Substitutions in a Minibinder Against a YbaB/EbfC Family Protein

The target was a YbaB/EbfC DNA-binding family protein.

Target sequence: MTLTGATRDGAAWDGAGDGGARGGAAHGGDVDEAWLEEAAARYRRIGQLRARLDRAAHEIEVTVRSPDELVEVRVTAAGAIVDVCLAAGACARPVTELATSIKVAVGSAIDGAQWARRKIERDLFVDYETLTPHPTASRDPR

Starting minibinder: PEWERLPRFVRLPDEDPDDDEARLLWSSREGILVLVAPGGYVKVDGPEDADPVDRFVELLESGAIDLERVFRR

The predicted pose of the binder on its target:
């Protein structure tokens, strides 16, 4: 979702203009415009960080092996299964045990992908959380 | 049974399978899932909305897939 400044710029500054009795006031229209610009910048920054998260989540992979080492699953941090490999020893196991090994390996891989995605997200958004001021509060001394 | 010739899939591996491995390949667009091994391949069909791994596991449990033949050269 994007607020278009072009749609609002004519209307926004009419409210701050000389047509009202608010001439000489603290320029409430200036505060509103500054708030809108700050919000747009925040929205754009979040969008950039989300795009980086998506790219990283599709590039970073997690590999998991079943406990019996007969099944290996590779997934992206986005949760897409990239590869499922069965070792030749799998054909010597009862099919019910092999099916269990596959389910366990896939479940563990998805859990690992979720953990990896959360780690990427925390790393990418740490600067945003620590450095983003409140738009209105940033005008006060503290 | 003779192995069917299958179209290329979006997620085909870049490497040949090792002698001691089988790889599960799939195409969500075509609803096709394939197990490829040195002895050949087994096609696993499913509807487009089915999870290909769950479908593969169902076929394993039902006995529809002959793993010994897949790994035999």
């Amino acid at each position: 979702m994007t607020l278009t400044g072009a749609t609002r710029d004519g209307a926004a500054w009419d409210g701050a203009g000389d047509g009202g009795a608010r001439g000489g006031a603290a320029h409430g229209g200036d505060v509103d415009e500054a708030w809108l610009e700050e919000a747009a910048a925040r929205y754009r920054r979040i969008g950039q960080l989300r795009a980086r998260l998506d790219r990283a989540a599709h590039e970073i992979e997690v590999t998991v092996r079943s406990p019996d080492e007969l099944v290996e699953v590779r997934v992206t941090a986005a949760g897409a299964i990239v590869d499922v490999c069965l070792a030749a020893g799998a054909c010597a196991r009862p099919v019910t045990e092999l099916a269990t090994s596959i389910k366990v390996a896939v479940g563990s891989a998805i859990d690992g992908a979720q953990w990896a995605r959360r780690k990427i997200e925390r790393d990418l958004f740490v600067d945003y959380e620590t450095l983003t001021p409140h738009p209105t509060a940033s005008r006060d001394p503290r | 049974p003779e192995w069917e010739r299958l179209p290329r899939f979006v997620r085909l591996p870049d490497e040949d399978p090792d002698d001691d491995e089988a790889r599960l390949l799939w195409s969500s667009r075509e609803g096709i899932l394939v197990l490829v091994a040195p002895g050949g391949y087994v096609k696993v069909d499913g509807p487009e909305d089915a999870d290909p791994v769950d479908r593969f596991v169902e076929l394993l449990e039902s006995g529809a897939i002959d793993l010994e033949r897949v790994f035999r050269r």

All structures and effects on binding described here were computed, not measured.

1. The first candidate was F56R + F71L. In the binder's first helix, F56 lay against target L86 and I102, while F71 in the second helix covered target L86, A87, A88 and C91. The modelled interaction got weaker, and the starting design remained the baseline. No reliable binding position emerged. A charge among hydrophobic side chains, a smaller residue at position 71, or both could have been responsible.

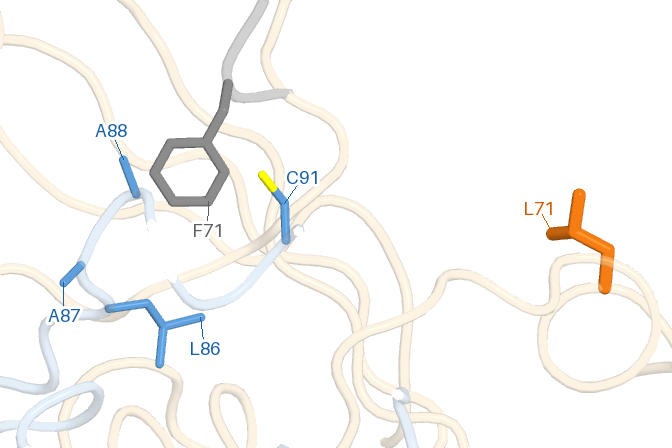
F71L is overlaid on the baseline pose, with the old side chain in gray, the new one in orange, and target L86, A87, A88 and C91 in blue. These views use one predicted model apiece and draw its polar contacts as dashes; the text goes by what most predictions agree on, which may be fewer bonds.

2. A22D + V53Y altered the binder's first strand, where the A22 backbone hydrogen-bonded to that of target L86, and its first helix, where V53 grazed target I81, I102 and V106. The pair was computed to be highly unfavorable and was dropped. The binder could not be placed with confidence. Aspartate suits strands poorly, and tyrosine may have crowded the helix contact.

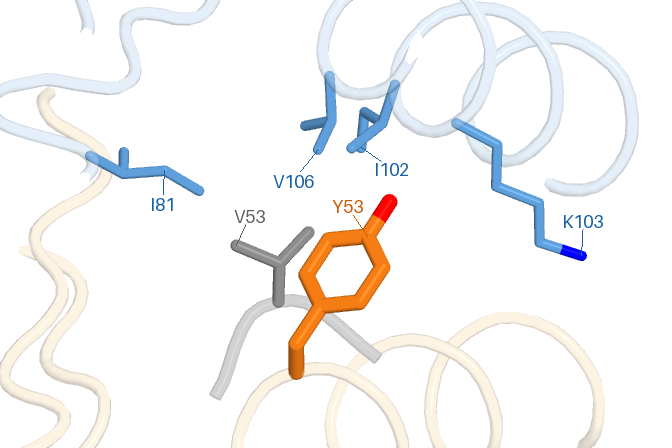
V53Y is superimposed on the baseline pose beside target I81, I102, K103 and V106.

3. Next came L24R + L60V. Binder L24, in the first strand, met target V84 through both backbone hydrogen bonding and packing, while L60 in the first helix lightly touched target V95, L98 and I102. Expected to reduce affinity sharply, the candidate was set aside. Its new contacts were uncertain, but arginine plausibly fitted badly where leucine had covered a nonpolar side chain.

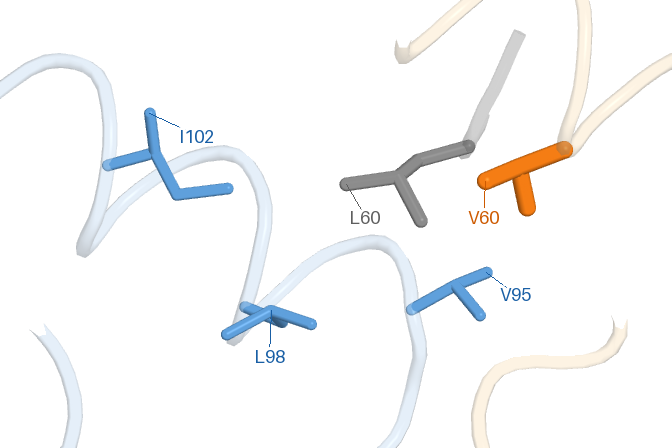
L60V is laid onto the baseline pose near target V95, L98 and I102.

4. V53A + E68S shortened a side chain in each binder helix. V53 had only brushed target I81, I102 and V106, as E68 had target C91. The substitutions were expected to hurt and were not kept. The model gave no dependable pose, although the result suggested that at least one of these marginal contacts was useful.

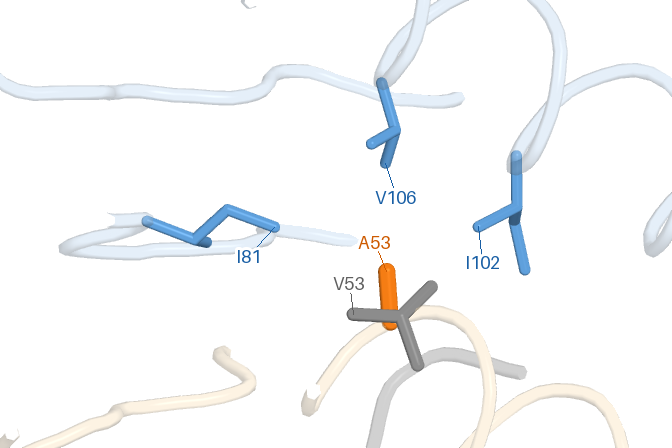
V53A is shown with target I81, I102 and V106.

5. In A22L + V57A, leucine replaced the strand alanine paired with target L86, and alanine replaced a first-helix valine that rested on target A99, I102 and K103. The modelled interaction weakened, so the baseline stood. With the docking uncertain, lost hydrophobic packing at position 57 and excess bulk at position 22 both remained possible causes.

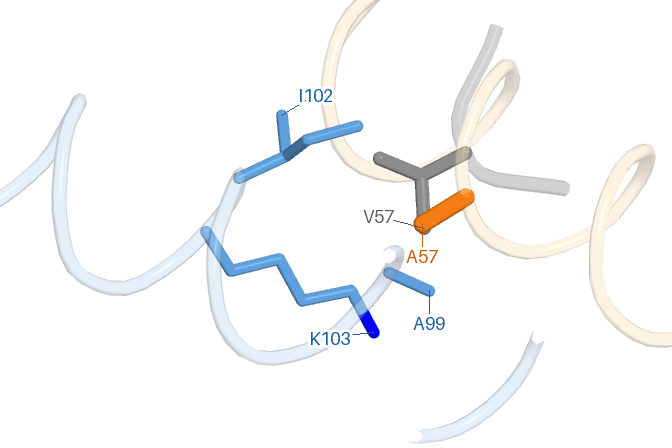
V57A appears beside target A99, I102 and K103.

6. V53W + L60V changed two first-helix residues with light contacts, V53 near target I81, I102 and V106, and L60 near target V95, L98 and I102. The combination was computed to be unfavorable and was discarded. No clear pose was found. Tryptophan may have been too large, and valine is both shorter than leucine and less suited to a helix.

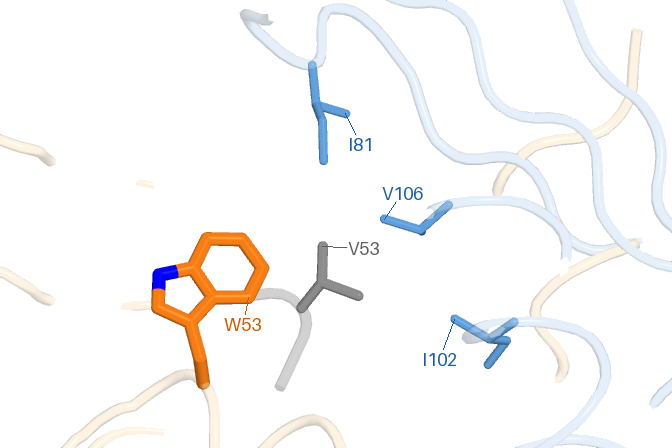
V53W is overlaid on the baseline pose with target I81, I102 and V106.

7. V10S + E21A replaced a loop valine that had no consistent target contact and a first-strand glutamate that skimmed target C85, L86 and A87. The pair was expected to enhance affinity and became the baseline. Binder S10 hydrogen-bonded to target D83, and A21 brushed target L86, A87 and A88, although binder D20 lost its backbone bond to target A88. The new polar contact, the removal of a charge beside the paired strands, or both may have helped.

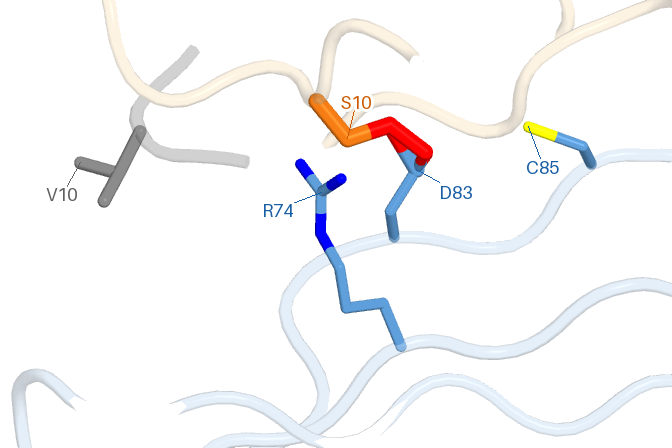
V10S is shown near target R74, D83 and C85, with the previous binder laid onto the new pose.

8. E2P + V57I combined a substitution in a loop lacking steady target contact with one at binder V57, which then lay against target I102 and K103. The modelled interaction got stronger, and both were carried forward. I57 kept the same partners, P2 made no lasting contact, and binder W26 lost its packing against target V82. Isoleucine perhaps filled the space between the helices better, though its effect could not be separated from the proline's.

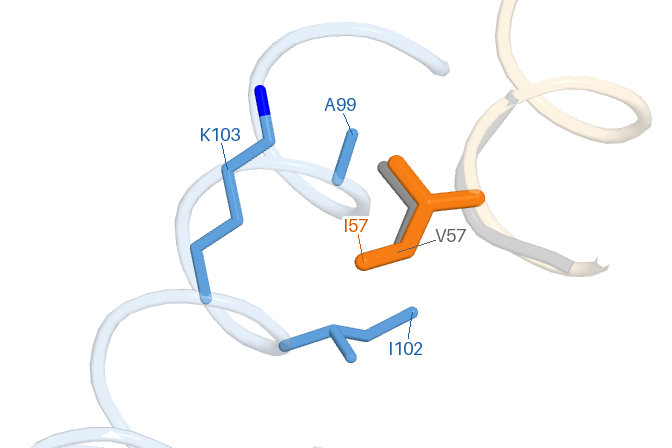
V57I is drawn with target A99, I102 and K103.

9. A22P + L24M changed both binder strand residues that paired with the target backbone, at L86 and V84 respectively. L24 also packed against that valine. This candidate was expected to hurt badly and was rejected. It had no trustworthy pose. Proline lacks an amide hydrogen and distorts strands, making it the likelier cause, although methionine was not tested alone.

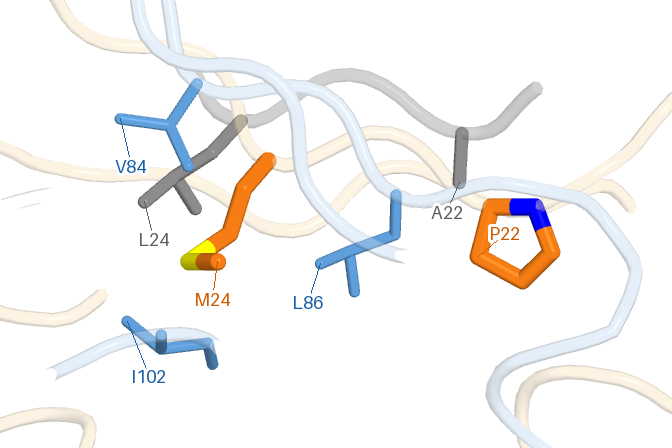
L24M and A22P are shown with target V84, L86 and I102.

10. P7Y + L24Y placed tyrosines at a loop position without regular target contact and at the strand position that bonded to and packed against target V84. The modelled interaction became much weaker, leaving the baseline unchanged. The binder's placement was unresolved. Taken with the earlier arginine and methionine candidates, this hinted that position 24 needed the shape of leucine as well as its hydrophobicity.

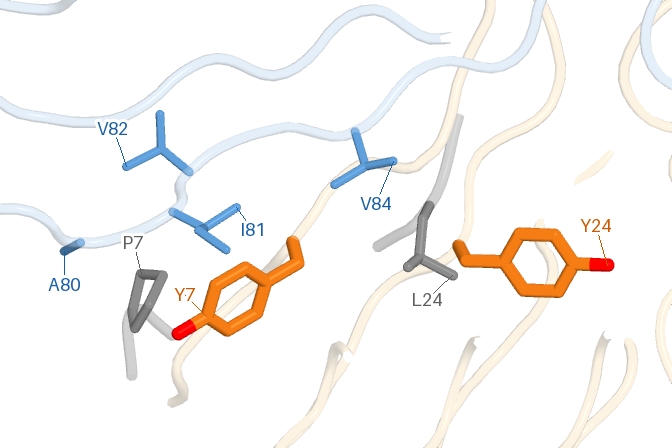
P7Y and L24Y are superimposed on the baseline pose near target A80, I81, V82 and V84.

11. The next candidate was R11W + W26I. Binder loop residue R11 lay against target D83 and near the like charge of target R74, while W26 in the first strand rested on target I81. The pair was expected to reduce affinity and was not retained. W11 found no steady partner, and I26 only grazed target I81. Binder S10 lost the packing and hydrogen bond it had by then formed with target V82. These losses apparently outweighed a restored backbone bond between binder D20 and target A88.

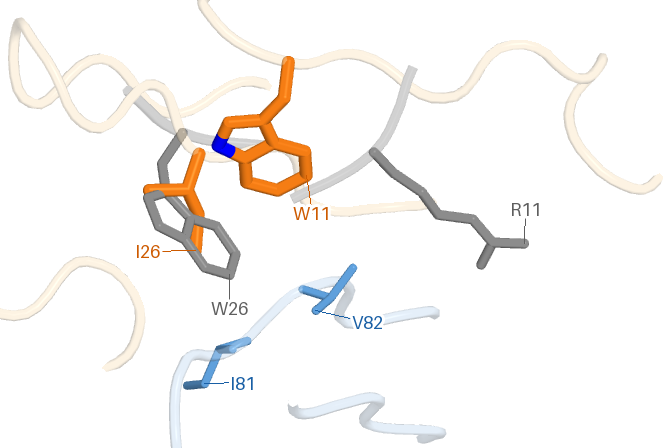
R11W and W26I appear with target I81 and V82, the previous binder overlaid on the new pose.

12. R23L + L60W replaced a strand arginine lying against target C85 and a helix leucine that now packed against target L98. Computed to be strongly unfavorable, it was dropped. No convincing complex was predicted. Tryptophan may have overfilled the space between the helices, while leucine removed a positive charge that could complement target D83.

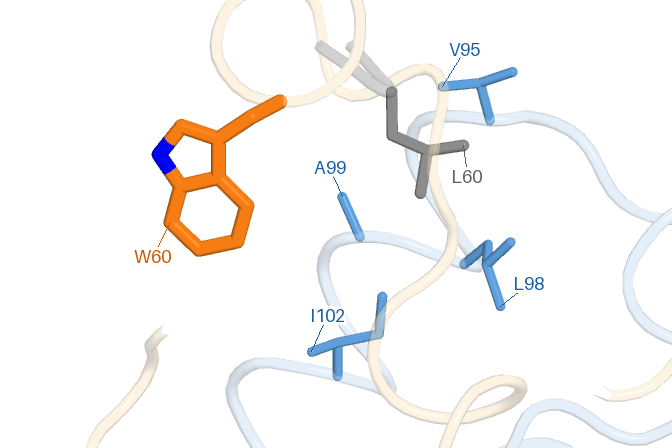
L60W is laid onto the baseline pose beside target V95, L98, A99 and I102.

13. A22P + F71L altered the binder's backbone partner for target L86 and the aromatic ring spanning target L86, A87, A88 and C91. The modelled interaction weakened greatly, and the baseline was kept. New contacts could not be assigned. As in candidate 9, proline probably disrupted strand pairing, and the smaller leucine may have added to the loss.

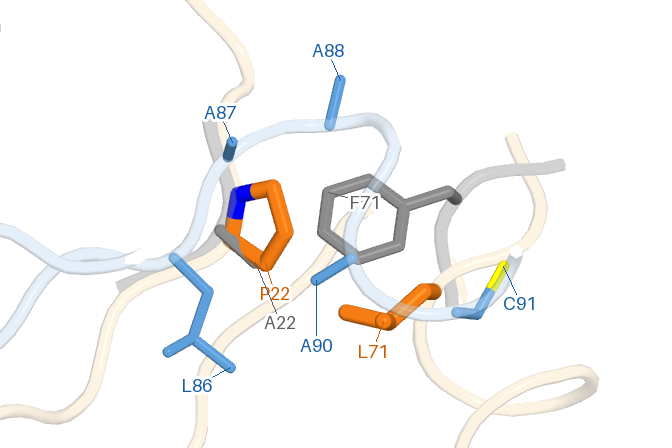
F71L and A22P are drawn with target L86, A87, A88, A90 and C91.

14. I32A + K43R fell in the binder's second and third strands, where neither residue consistently touched the target. The pair was computed to be favorable and became the baseline. Neither new side chain made steady contact, but the pose shifted. Binder R11 was no longer close to target R74, and binder S10 lost its contacts with target V82. Relief of charge repulsion may have contributed, though the contacts did not explain how these substitutions acted.

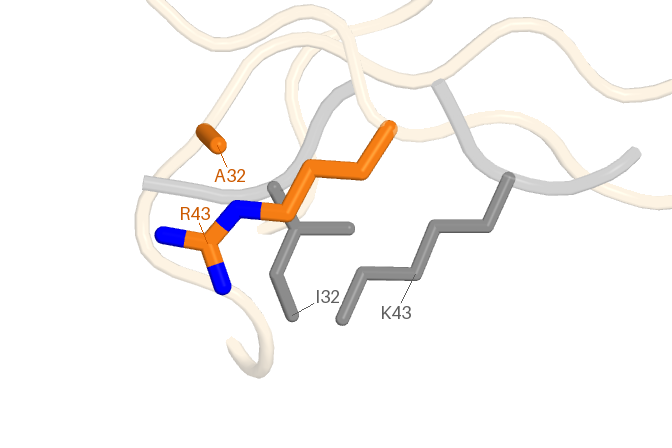
I32A and K43R are shown with no target residue near enough to draw.

15. In L6R + R23A, the binder's loop leucine had brushed target A80, and its strand arginine had formed a salt bridge with target D83 while resting on C85. The candidate was expected to reduce affinity greatly and was discarded. In a shifted pose, R6 grazed target V82, A23 had no steady contact, and binder F9 gained packing against target V84. Losing both roles of R23 was the most direct explanation, although R6 may have shared the blame.

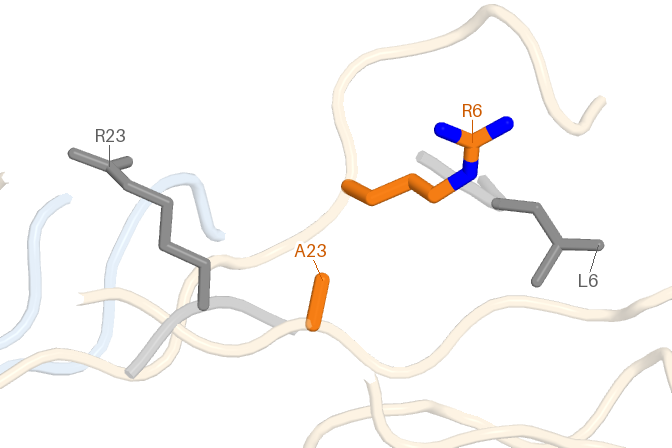
R23A and L6R are shown with the previous binder laid onto the new pose and no target residue within drawing range.

16. V53A + L60P revisited the first helix, where V53 lightly met target I81, I102 and V106, and L60 just reached target V95, L98 and I102. These substitutions were expected to hurt severely and were left out. No pose was reliable. Proline probably disturbed the helix that presented binder F56 and I57 to the target.

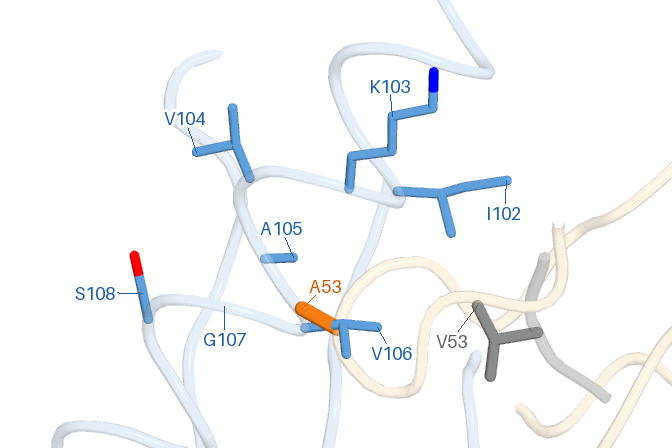
V53A is overlaid on the baseline pose alongside target I102 through S108.

17. R5A + A22E replaced a loop arginine with no stable target contact and the strand alanine paired with target L86. The modelled interaction got far weaker, so neither was adopted. The pose shifted, yet E22 kept the backbone hydrogen bond and A5 still had no steady partner. The contacts therefore left the loss unexplained, although both substitutions made the binder more negative.

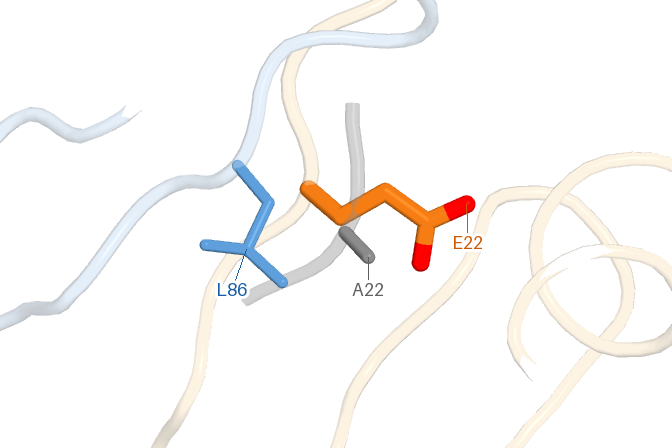
A22E is shown beside target L86.

18. R23K + A50V changed the strand arginine that bridged to target D83 and lay against C85, along with a loop alanine lacking steady target contact. The pair was expected to help and was carried forward. K23 kept the packing but not the salt bridge, V50 made no lasting contact, and a shift in pose brought binder F9 against target I81. The bridge thus seemed dispensable when a long, positive side chain remained, though neither substitution could be credited alone.

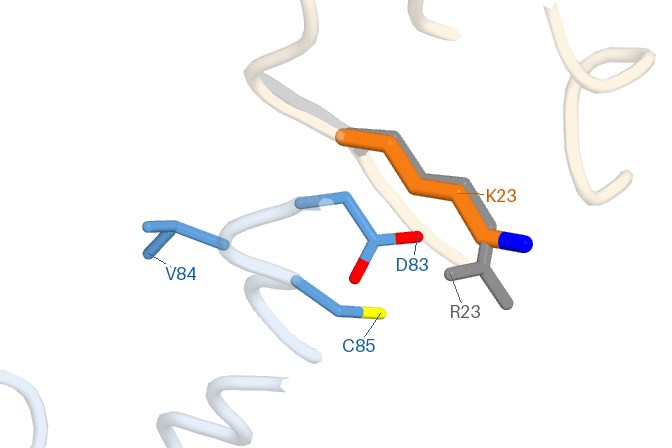
R23K appears with target D83, V84 and C85.

19. A22G + E68D shortened the strand residue bonded to target L86 and the second-helix glutamate that now rested on target C91. The combination was computed to be very unfavorable, and the baseline held. The binder had no well-defined position. Glycine may have loosened the strand, and aspartate may have fallen short of the target cysteine.

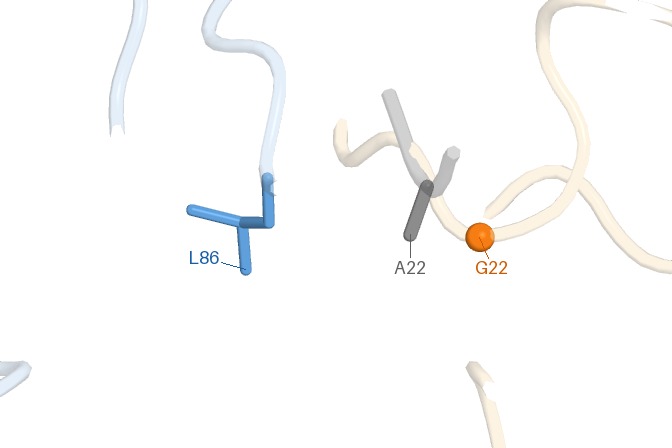
A22G is superimposed on the baseline pose next to target L86.

The best design was candidate 18, which carried E2P + V10S + E21A + R23K + I32A + K43R + A50V + V57I. Its modelled interaction was far stronger than that of the starting design, and its interface was predicted with confidence.

Final minibinder: PPWERLPRFSRLPDEDPDDDAAKLLWSSREGALVLVAPGGYVRVDGPEDVDPVDRFIELLESGAIDLERVFRR

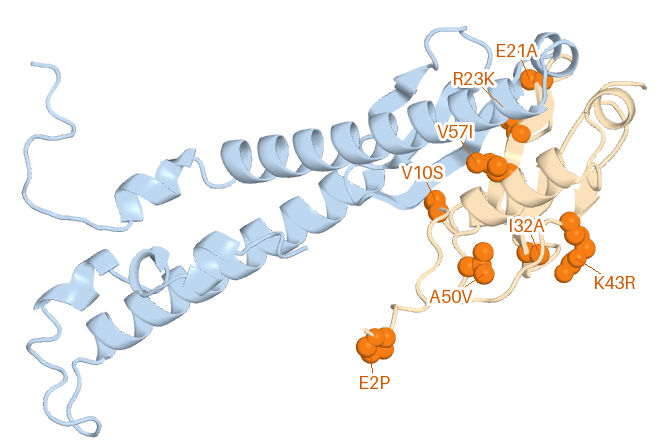
The final complex is shown with the target in pale blue, the binder in pale orange, and side chains that differ from the start as orange spheres.

The predictions favored a binder that paired with the target's strand and covered the adjacent hydrophobic surface. Binder A22 and L24 made backbone hydrogen bonds to target L86 and V84, and binder R8 and S10 extended the pairing to target I81. Alongside them, binder F9 packed against target I81 and V84, K23 against target C85, and L25 against target D83. The preferred strand had alanine at position 22, a long positive side chain at 23 and leucine at 24.

In the helices, the models favored aromatic rings at binder position 56, against target L86 and I102, and at 71, against target L86 to A88 and C91. Medium-sized aliphatic residues suited the nearby positions, with binder V53 on target V106, I57 on target I102 and K103, L67 on target L86 and C91, and leucine retained at 60. Binder glutamates added packing, E61 against target V95 and A99, and E68 against target C91.

The predictions disfavored candidates that replaced binder A22 or L24, put proline into the pairing strand or first helix, removed the charge at 23, shrank the packing side chains, or introduced large aromatics at 53 or 60. Because every candidate carried two substitutions, these preferences for individual positions remained inferences.